Fitting a nanobody to a CopC domain

The nanobody covered a stretch of strands and loops on a bacterial CopC domain-containing protein. That surface included a methionine-rich patch with a lysine beside it, a group of acidic side chains, and a nonpolar corner of valines and prolines. The structures and every effect on binding described here were computed predictions, not measurements.

Target sequence: MPQMKKLLIAAFTASFAFAGQAFAHAHLKSAVPATGGTVKEVPSELDLTFTEGLNLKFSGVTVTGPDKTVVKTGEAMLMKGNTTLMIPVTDKLAAGKYTVEWHVLSTDGHKTNGTYSFTVAP

Starting nanobody: EVQLVESGGGLVQPGGSLTLSCAASGSTSGIYFSAWYRQAPGKKRELVAGIDDDGSTGYADSVKGRFTISRDNAKNSVYLQMNSLRAEDTAVYYCAVKLWSNILGYHWGQGTLVTVSS

Here is the predicted structure of the unmutated complex.
Amino acid sequence: MPQMKKLLIAAFTASFAFAGQAFAHAHLKSAVPATGGTVKEVPSELDLTFTEGLNLKFSGVTVTGPDKTVVKTGEAMLMKGNTTLMIPVTDKLAAGKYTVEWHVLSTDGHKTNGTYSFTVAP
Amino acid sequence: EVQLVESGGGLVQPGGSLTLSCAASGSTSGIYFSAWYRQAPGKKRELVAGIDDDGSTGYADSVKGRFTISRDNAKNSVYLQMNSLRAEDTAVYYCAVKLWSNILGYHWGQGTLVTVSS
Repeated sequence: MPQMKKLLIAAFTASFAFAGQAFAHAHLKSAVPATGGTVKEVPSELDLTFTEGLNLKFSGVTVTGPDKTVVKTGEAMLMKGNTTLMIPVTDKLAAGKYTVEWHVLSTDGHKTNGTYSFTVAP
Repeated sequence: EVQLVESGGGLVQPGGSLTLSCAASGSTSGIYFSAWYRQAPGKKRELVAGIDDDGSTGYADSVKGRFTISRDNAKNSVYLQMNSLRAEDTAVYYCAVKLWSNILGYHWGQGTLVTVSS
């Protein structure tokens, strides 16, 4: 039961309100390539979709390849109402596991970060 | 299969304007994102502008305020209005689209050359 046990949705105005709801922070909702996924085609772009709009100036990624070298990426762009961070990949990706470290600033002013991986297996 | 044909490139003086067009044909119903990329001699291809299926647009900082992307769904066409052109805008410009049938990459046109020179 996630956070944990949040199924008690009835009007717990005093107690539940004081326990709080999930904060309005941007969380990674989905990615292309998928988080933990394996793709046969070499991606030319990473798309990271978040639960809230982002401020592009303070949002970005670092991509590390299977040999631990930093993958070169191009200038990022926001789409889908500023919720999708599009990162062009300017290097041709070899087979292997890639780690994506992301950091974003949501339009409500909260910073978040995270890490995920995907695998290229032609 | 989707085919993309760019047109509208040419030689223009600095400060001038050009409109690039990209006509899509074939199985176009799966297109959900359209973009213009460019590649200057000796440089990597870079994203210039994009437009998604809800009409949201995005631009590289180097072209923001000078270039405008637009789409005409009835004609299956995407346009790039380029104003206040600079020598640094000289490049081959590529139309590119994303299809729901292959969300990992782009389908590319052949490119159209834009030369900004006196």

Residues are numbered sequentially along each chain, without an antibody numbering scheme. At the start, binder F33 in CDR1 lay against target M79 and M86, and framework L47 against target M77 and P88. In CDR2, binder D52 and D53 met target K80, while CDR3 reached from the target's acidic E45 and D47 to its nonpolar V32, P33 and V39. Each round mutated the working design, the best-ranked sequence up to that point, and was compared with it.

Round 1 introduced K98R/W100P in CDR3 and ranked better than the start. Binder K98 had formed salt bridges with target E45 and D47. Arginine kept both and also packed against E45, as its broad, flat charged group can. Neither tryptophan nor proline at 100 had a lasting contact with the target, though proline may have restrained the loop. Elsewhere, binder Y32 settled against target K80. The gain could not be assigned to either mutation alone, and both entered the working design.

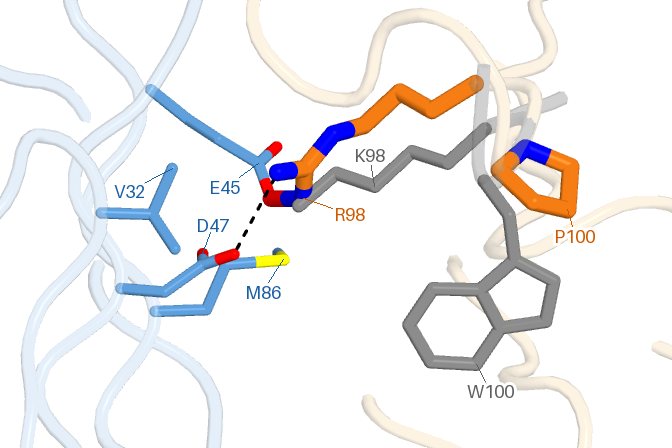
K98R/W100P near target V32, E45, D47 and M86, with old side chains in gray, new ones in orange and target residues in blue. These views use one predicted model apiece and draw its polar contacts as dashes; the text counts only contacts that most of the models share.

Round 2 tried L104A in CDR3, which ranked far worse. The leucine had rested on target P33, V39 and P43, with a hydrogen bond between its backbone and that of target S44. Alanine only grazed this corner and lost the bond. A methyl group was probably too small to seat the loop, and a new hydrogen bond from binder Y37 to target E45 did not make up for it.

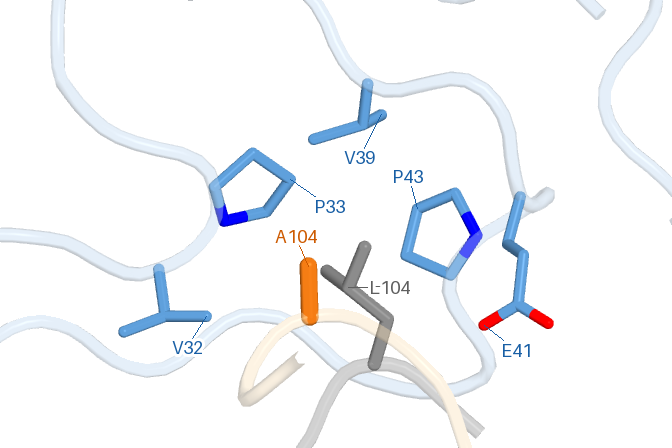
L104A among target V32, P33, V39, E41 and P43.

In round 3, the CDR3 mutation N102D ranked worse. The asparagine had hydrogen-bonded to target E41, whereas aspartate, similar in shape, put a negative charge next to that glutamate. Repulsion was the likely cost. Binder Y32 also lost its contact with target K80.

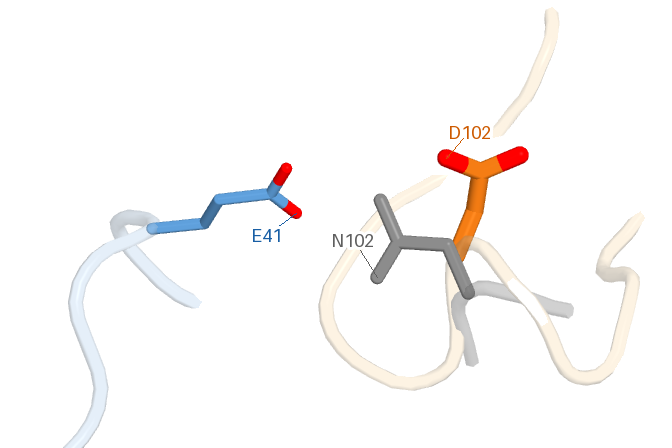
N102D beside target E41.

Round 4 paired CDR2 and CDR3 mutations, D52S/G105R, and ranked worse. Binder D52 had packed against target M79 and K80 and hydrogen-bonded to the K80 backbone, but the shorter serine hardly reached either. Arginine at 105 lay against target E41, which glycine had only skimmed. Binder S56 switched its hydrogen bond from the backbone of target G81 to that of K80, binder Y32 left K80, and binder L104 lost its bond to target S44. With both loops disturbed, either mutation could have been responsible.

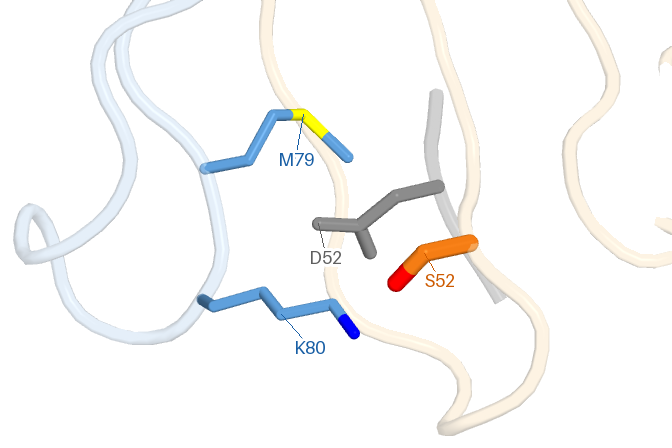
D52S beside target M79 and K80.

Round 5 made G50R in CDR2, and the design ranked far worse. The glycine had sat in faint contact with target M77 and M79. With arginine, the nanobody could not be placed reliably on the target, so there were no new contacts to read. Plausibly, a long charged side chain found neither room nor a suitable environment against the methionines.

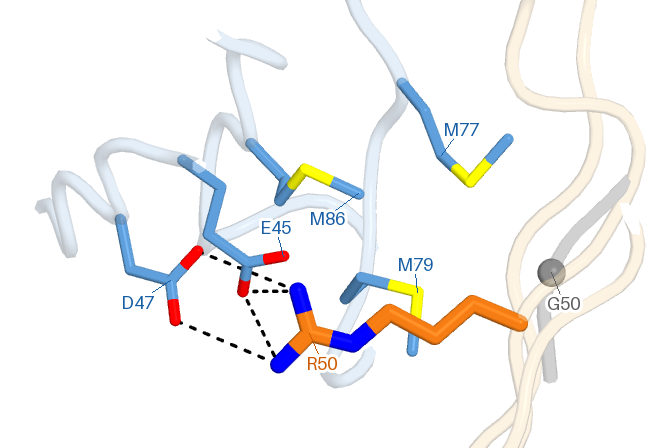
G50R with target E45, D47, M77, M79 and M86.

G50R/L104F, in round 6, ranked far worse. No dependable complex was predicted, leaving it unknown whether phenylalanine could take over the leucine's place on target P33, V39 and P43. Because G50R had done the same alone, this round said little about position 104.

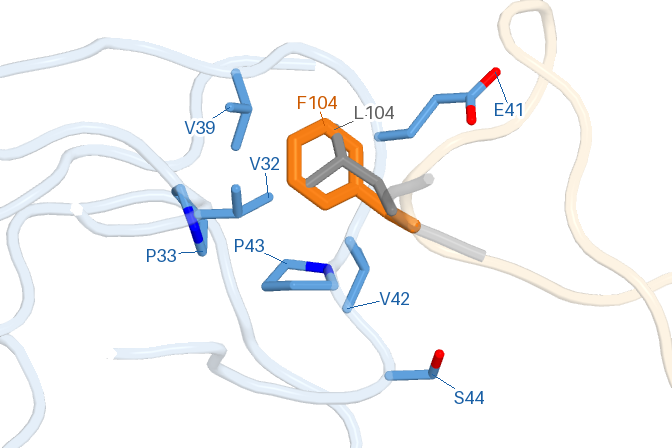
L104F near target V32, P33, V39, P43 and S44.

Round 7 combined D53Y/Y106F, in CDR2 and CDR3, and ranked far worse. The first mutation removed the charge that had paired with target K80. The second removed the hydroxyl from a tyrosine that had hydrogen-bonded to target E45 while lying against S44. Losing polar partners at two sites may explain why the binder's position became uncertain, but the two effects were not separated.

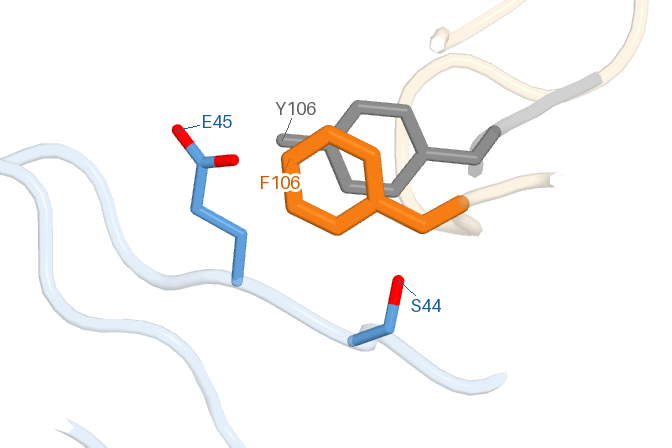
Y106F beside target S44 and E45.

With D52P/Y59S, both in CDR2, round 8 ranked far worse. Proline still lay against target M79 and K80 but lacked the aspartate's hydrogen bond to the K80 backbone. Position 59 made only glancing contact, with target E75 and M77 before and M77 afterward. Binder D54 and S56 picked up contacts with K80. Both replacements of D52 had now lost the same bond, suggesting that it mattered, although each came with a second mutation.

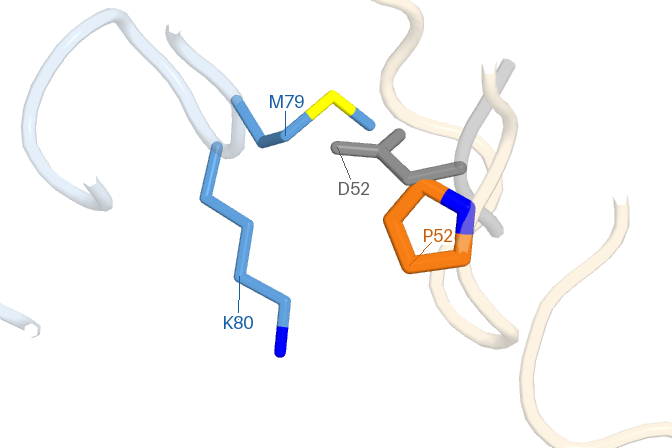
D52P beside target M79 and K80.

Round 9 tested D54G/N102H, which ranked far worse. Binder D54 in CDR2 had merely brushed target K80, while N102 had hydrogen-bonded to target E41. The mutant gave no trustworthy arrangement of the two proteins. Glycine may have loosened CDR2, or histidine may have fitted poorly, but the contacts could not settle this.

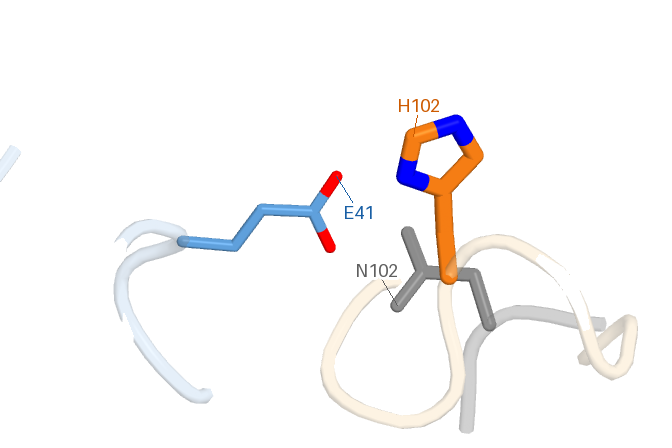
N102H beside target E41.

Round 10 tested I103S in CDR3, which ranked far better. The isoleucine had packed against target V32, whereas serine only just reached target E41. The gains appeared next door: binder L104 now lay against E41 and hydrogen-bonded to it through its own backbone. Meanwhile L104 left target P33, and binder N102 gave up its bond to E41. The small polar residue probably let the loop resettle with its main chain facing the glutamate, so a side chain could lose contact while the interface improved. I103S joined K98R/W100P in the working design.

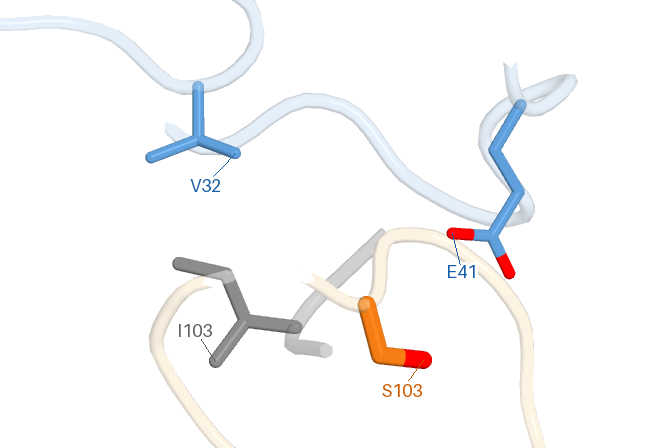
I103S with target V32 and E41.

In round 11, S34M/L104G ranked far worse than this new working design. Binder S34 in CDR1 had made no persistent target contact, while L104 had nestled against target V39, E41 and P43, with backbone bonds to E41 and S44. The mutant could not be positioned with confidence. Removing the leucine side chain was a likely cause, given L104A, although methionine might also have disturbed the nanobody itself.

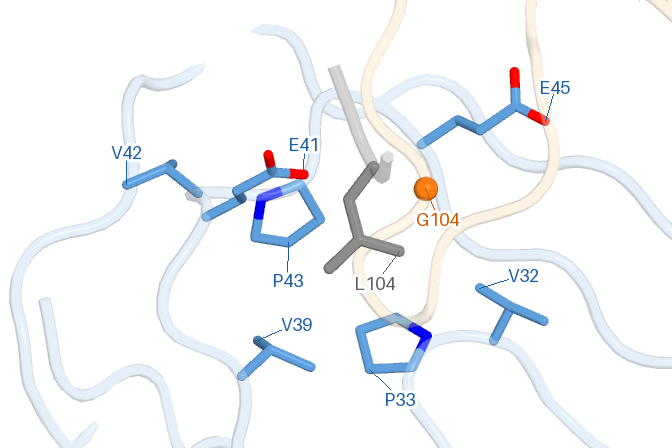
L104G near target V32, P33, V39, E41 and P43.

Round 12 brought G105T in CDR3 and ranked far worse. The glycine backbone had been hydrogen-bonded to target E41. Threonine lost that bond and only skimmed E41 and V42, while binder L104 lost both its packing and its bond to E41 and met target V32 instead. A branched side chain probably resisted the loop shape that glycine allowed.

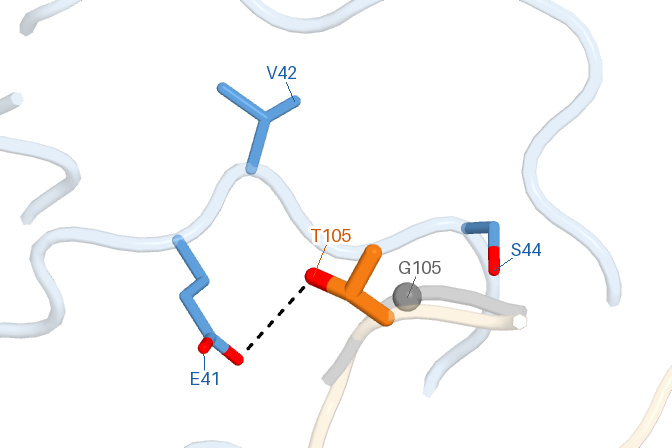
G105T with target E41, V42 and S44.

D53Y/L104H followed in round 13 and ranked far worse. It removed the salt bridge to target K80 and put a polar ring where leucine had met target V39, E41 and P43. Either change could account for the lack of a reliable complex. D53Y had now appeared in two poorly ranked pairs, but never alone.

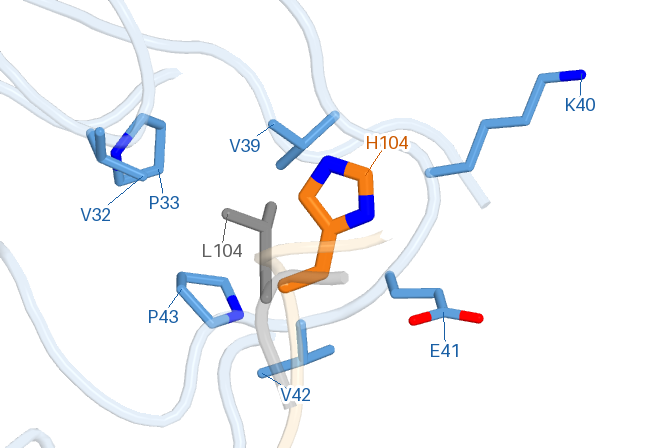
L104H near target V32, P33, V39, E41 and P43.

Round 14 made F33W in CDR1, and the ranking was about unchanged. Tryptophan kept the contacts with target M79 and M86 and extended to M77, and binder Y32 also reached M79. However, binder L104 lost its backbone bond to target E41, and Y106 its packing on target E45. The flexible methionines seemed to accept either aromatic ring, with gains here perhaps offset in CDR3. The working design kept F33.

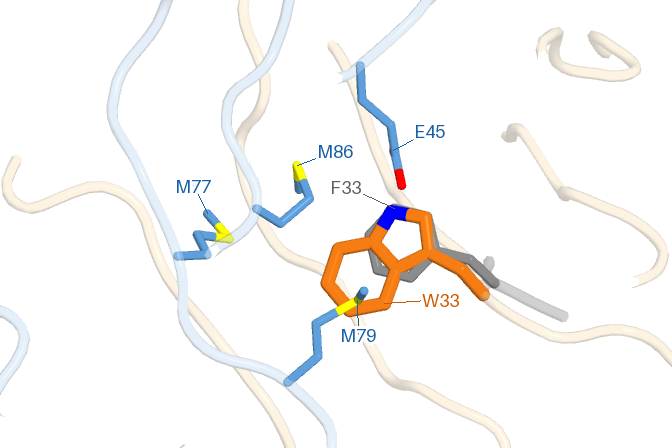
F33W with target E45, M77, M79 and M86.

In round 15, D54W in CDR2 ranked far worse. Where aspartate had scarcely met target K80, tryptophan packed against both K80 and G81, so the contacts did not explain the result. One possibility, also consistent with the pair containing D54G, was that a negative charge near the lysine helped without touching it closely.

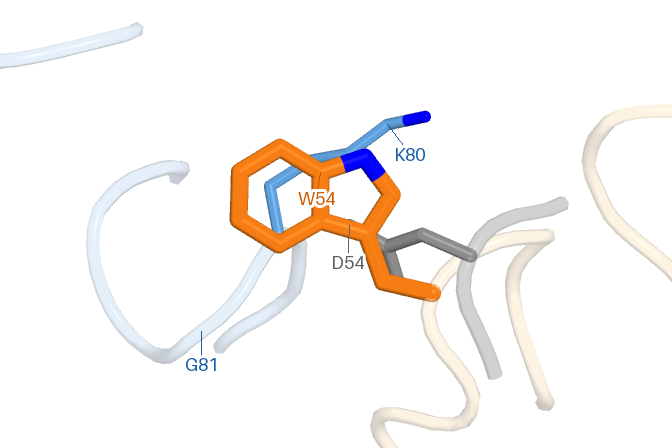
D54W beside target K80 and G81.

Round 16 tried L104I, which ranked worse. Isoleucine retained the packing on target V39, E41 and P43 and the backbone bond to E41, and added target V32, but the backbone bond to target S44 disappeared. Branching closer to the main chain may have shifted the loop, even with size and nonpolar character conserved.

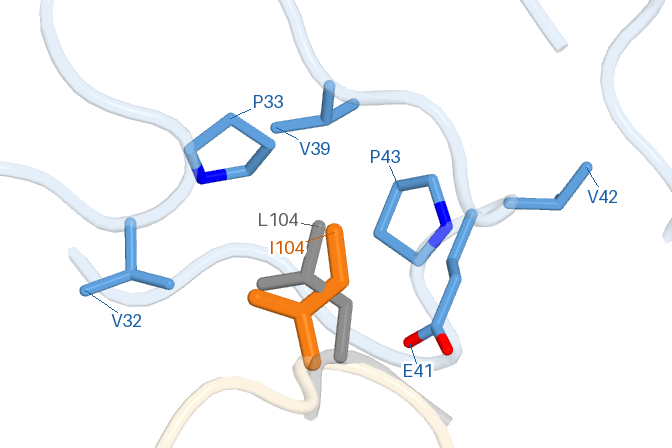
L104I among target V32, P33, V39, E41, V42 and P43.

The best design overall was that of round 10, carrying K98R/W100P/I103S. It ranked far better than the start, and its interface was predicted with confidence.

Final nanobody: EVQLVESGGGLVQPGGSLTLSCAASGSTSGIYFSAWYRQAPGKKRELVAGIDDDGSTGYADSVKGRFTISRDNAKNSVYLQMNSLRAEDTAVYYCAVRLPSNSLGYHWGQGTLVTVSS

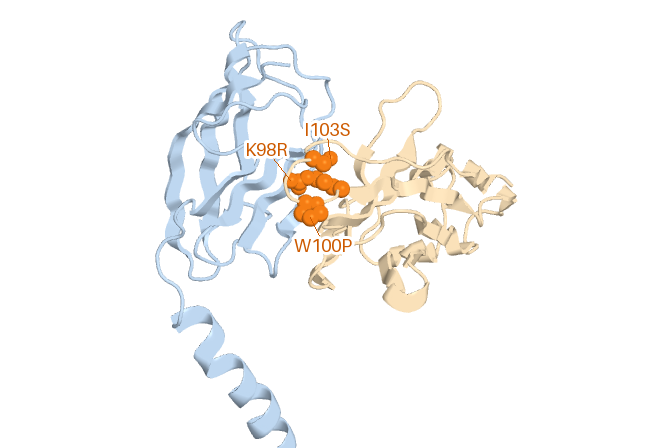
The whole final complex, with the target in pale blue, the binder in pale orange and the side chains of K98R/W100P/I103S as orange spheres.

Against this target, the predictions favored a CDR3 that presented both side chains and backbone to the acidic region. Binder R98 supplied a positive charge for target E45 and D47, though its benefit was seen only together with P100, and Y106 hydrogen-bonded to E45. Leucine at 104 suited target V39 and P43 better than alanine or isoleucine. Flanked by a small serine at 103 and glycine at 105, it sat in a stretch whose backbone bonded to target E41 and S44.

Across the methionine patch, the favored design used an aromatic ring at binder position 33, nonpolar L47 and glycine at 50. Around target K80 it kept the binder's aspartates at 52, 53 and 54, although the evidence for the first two came only from paired mutations. The predictions argued against arginine at 50, an acid at 102 facing target E41, tryptophan at 54, and changes at 104 or 105 that cost backbone hydrogen bonds, even when they added packing.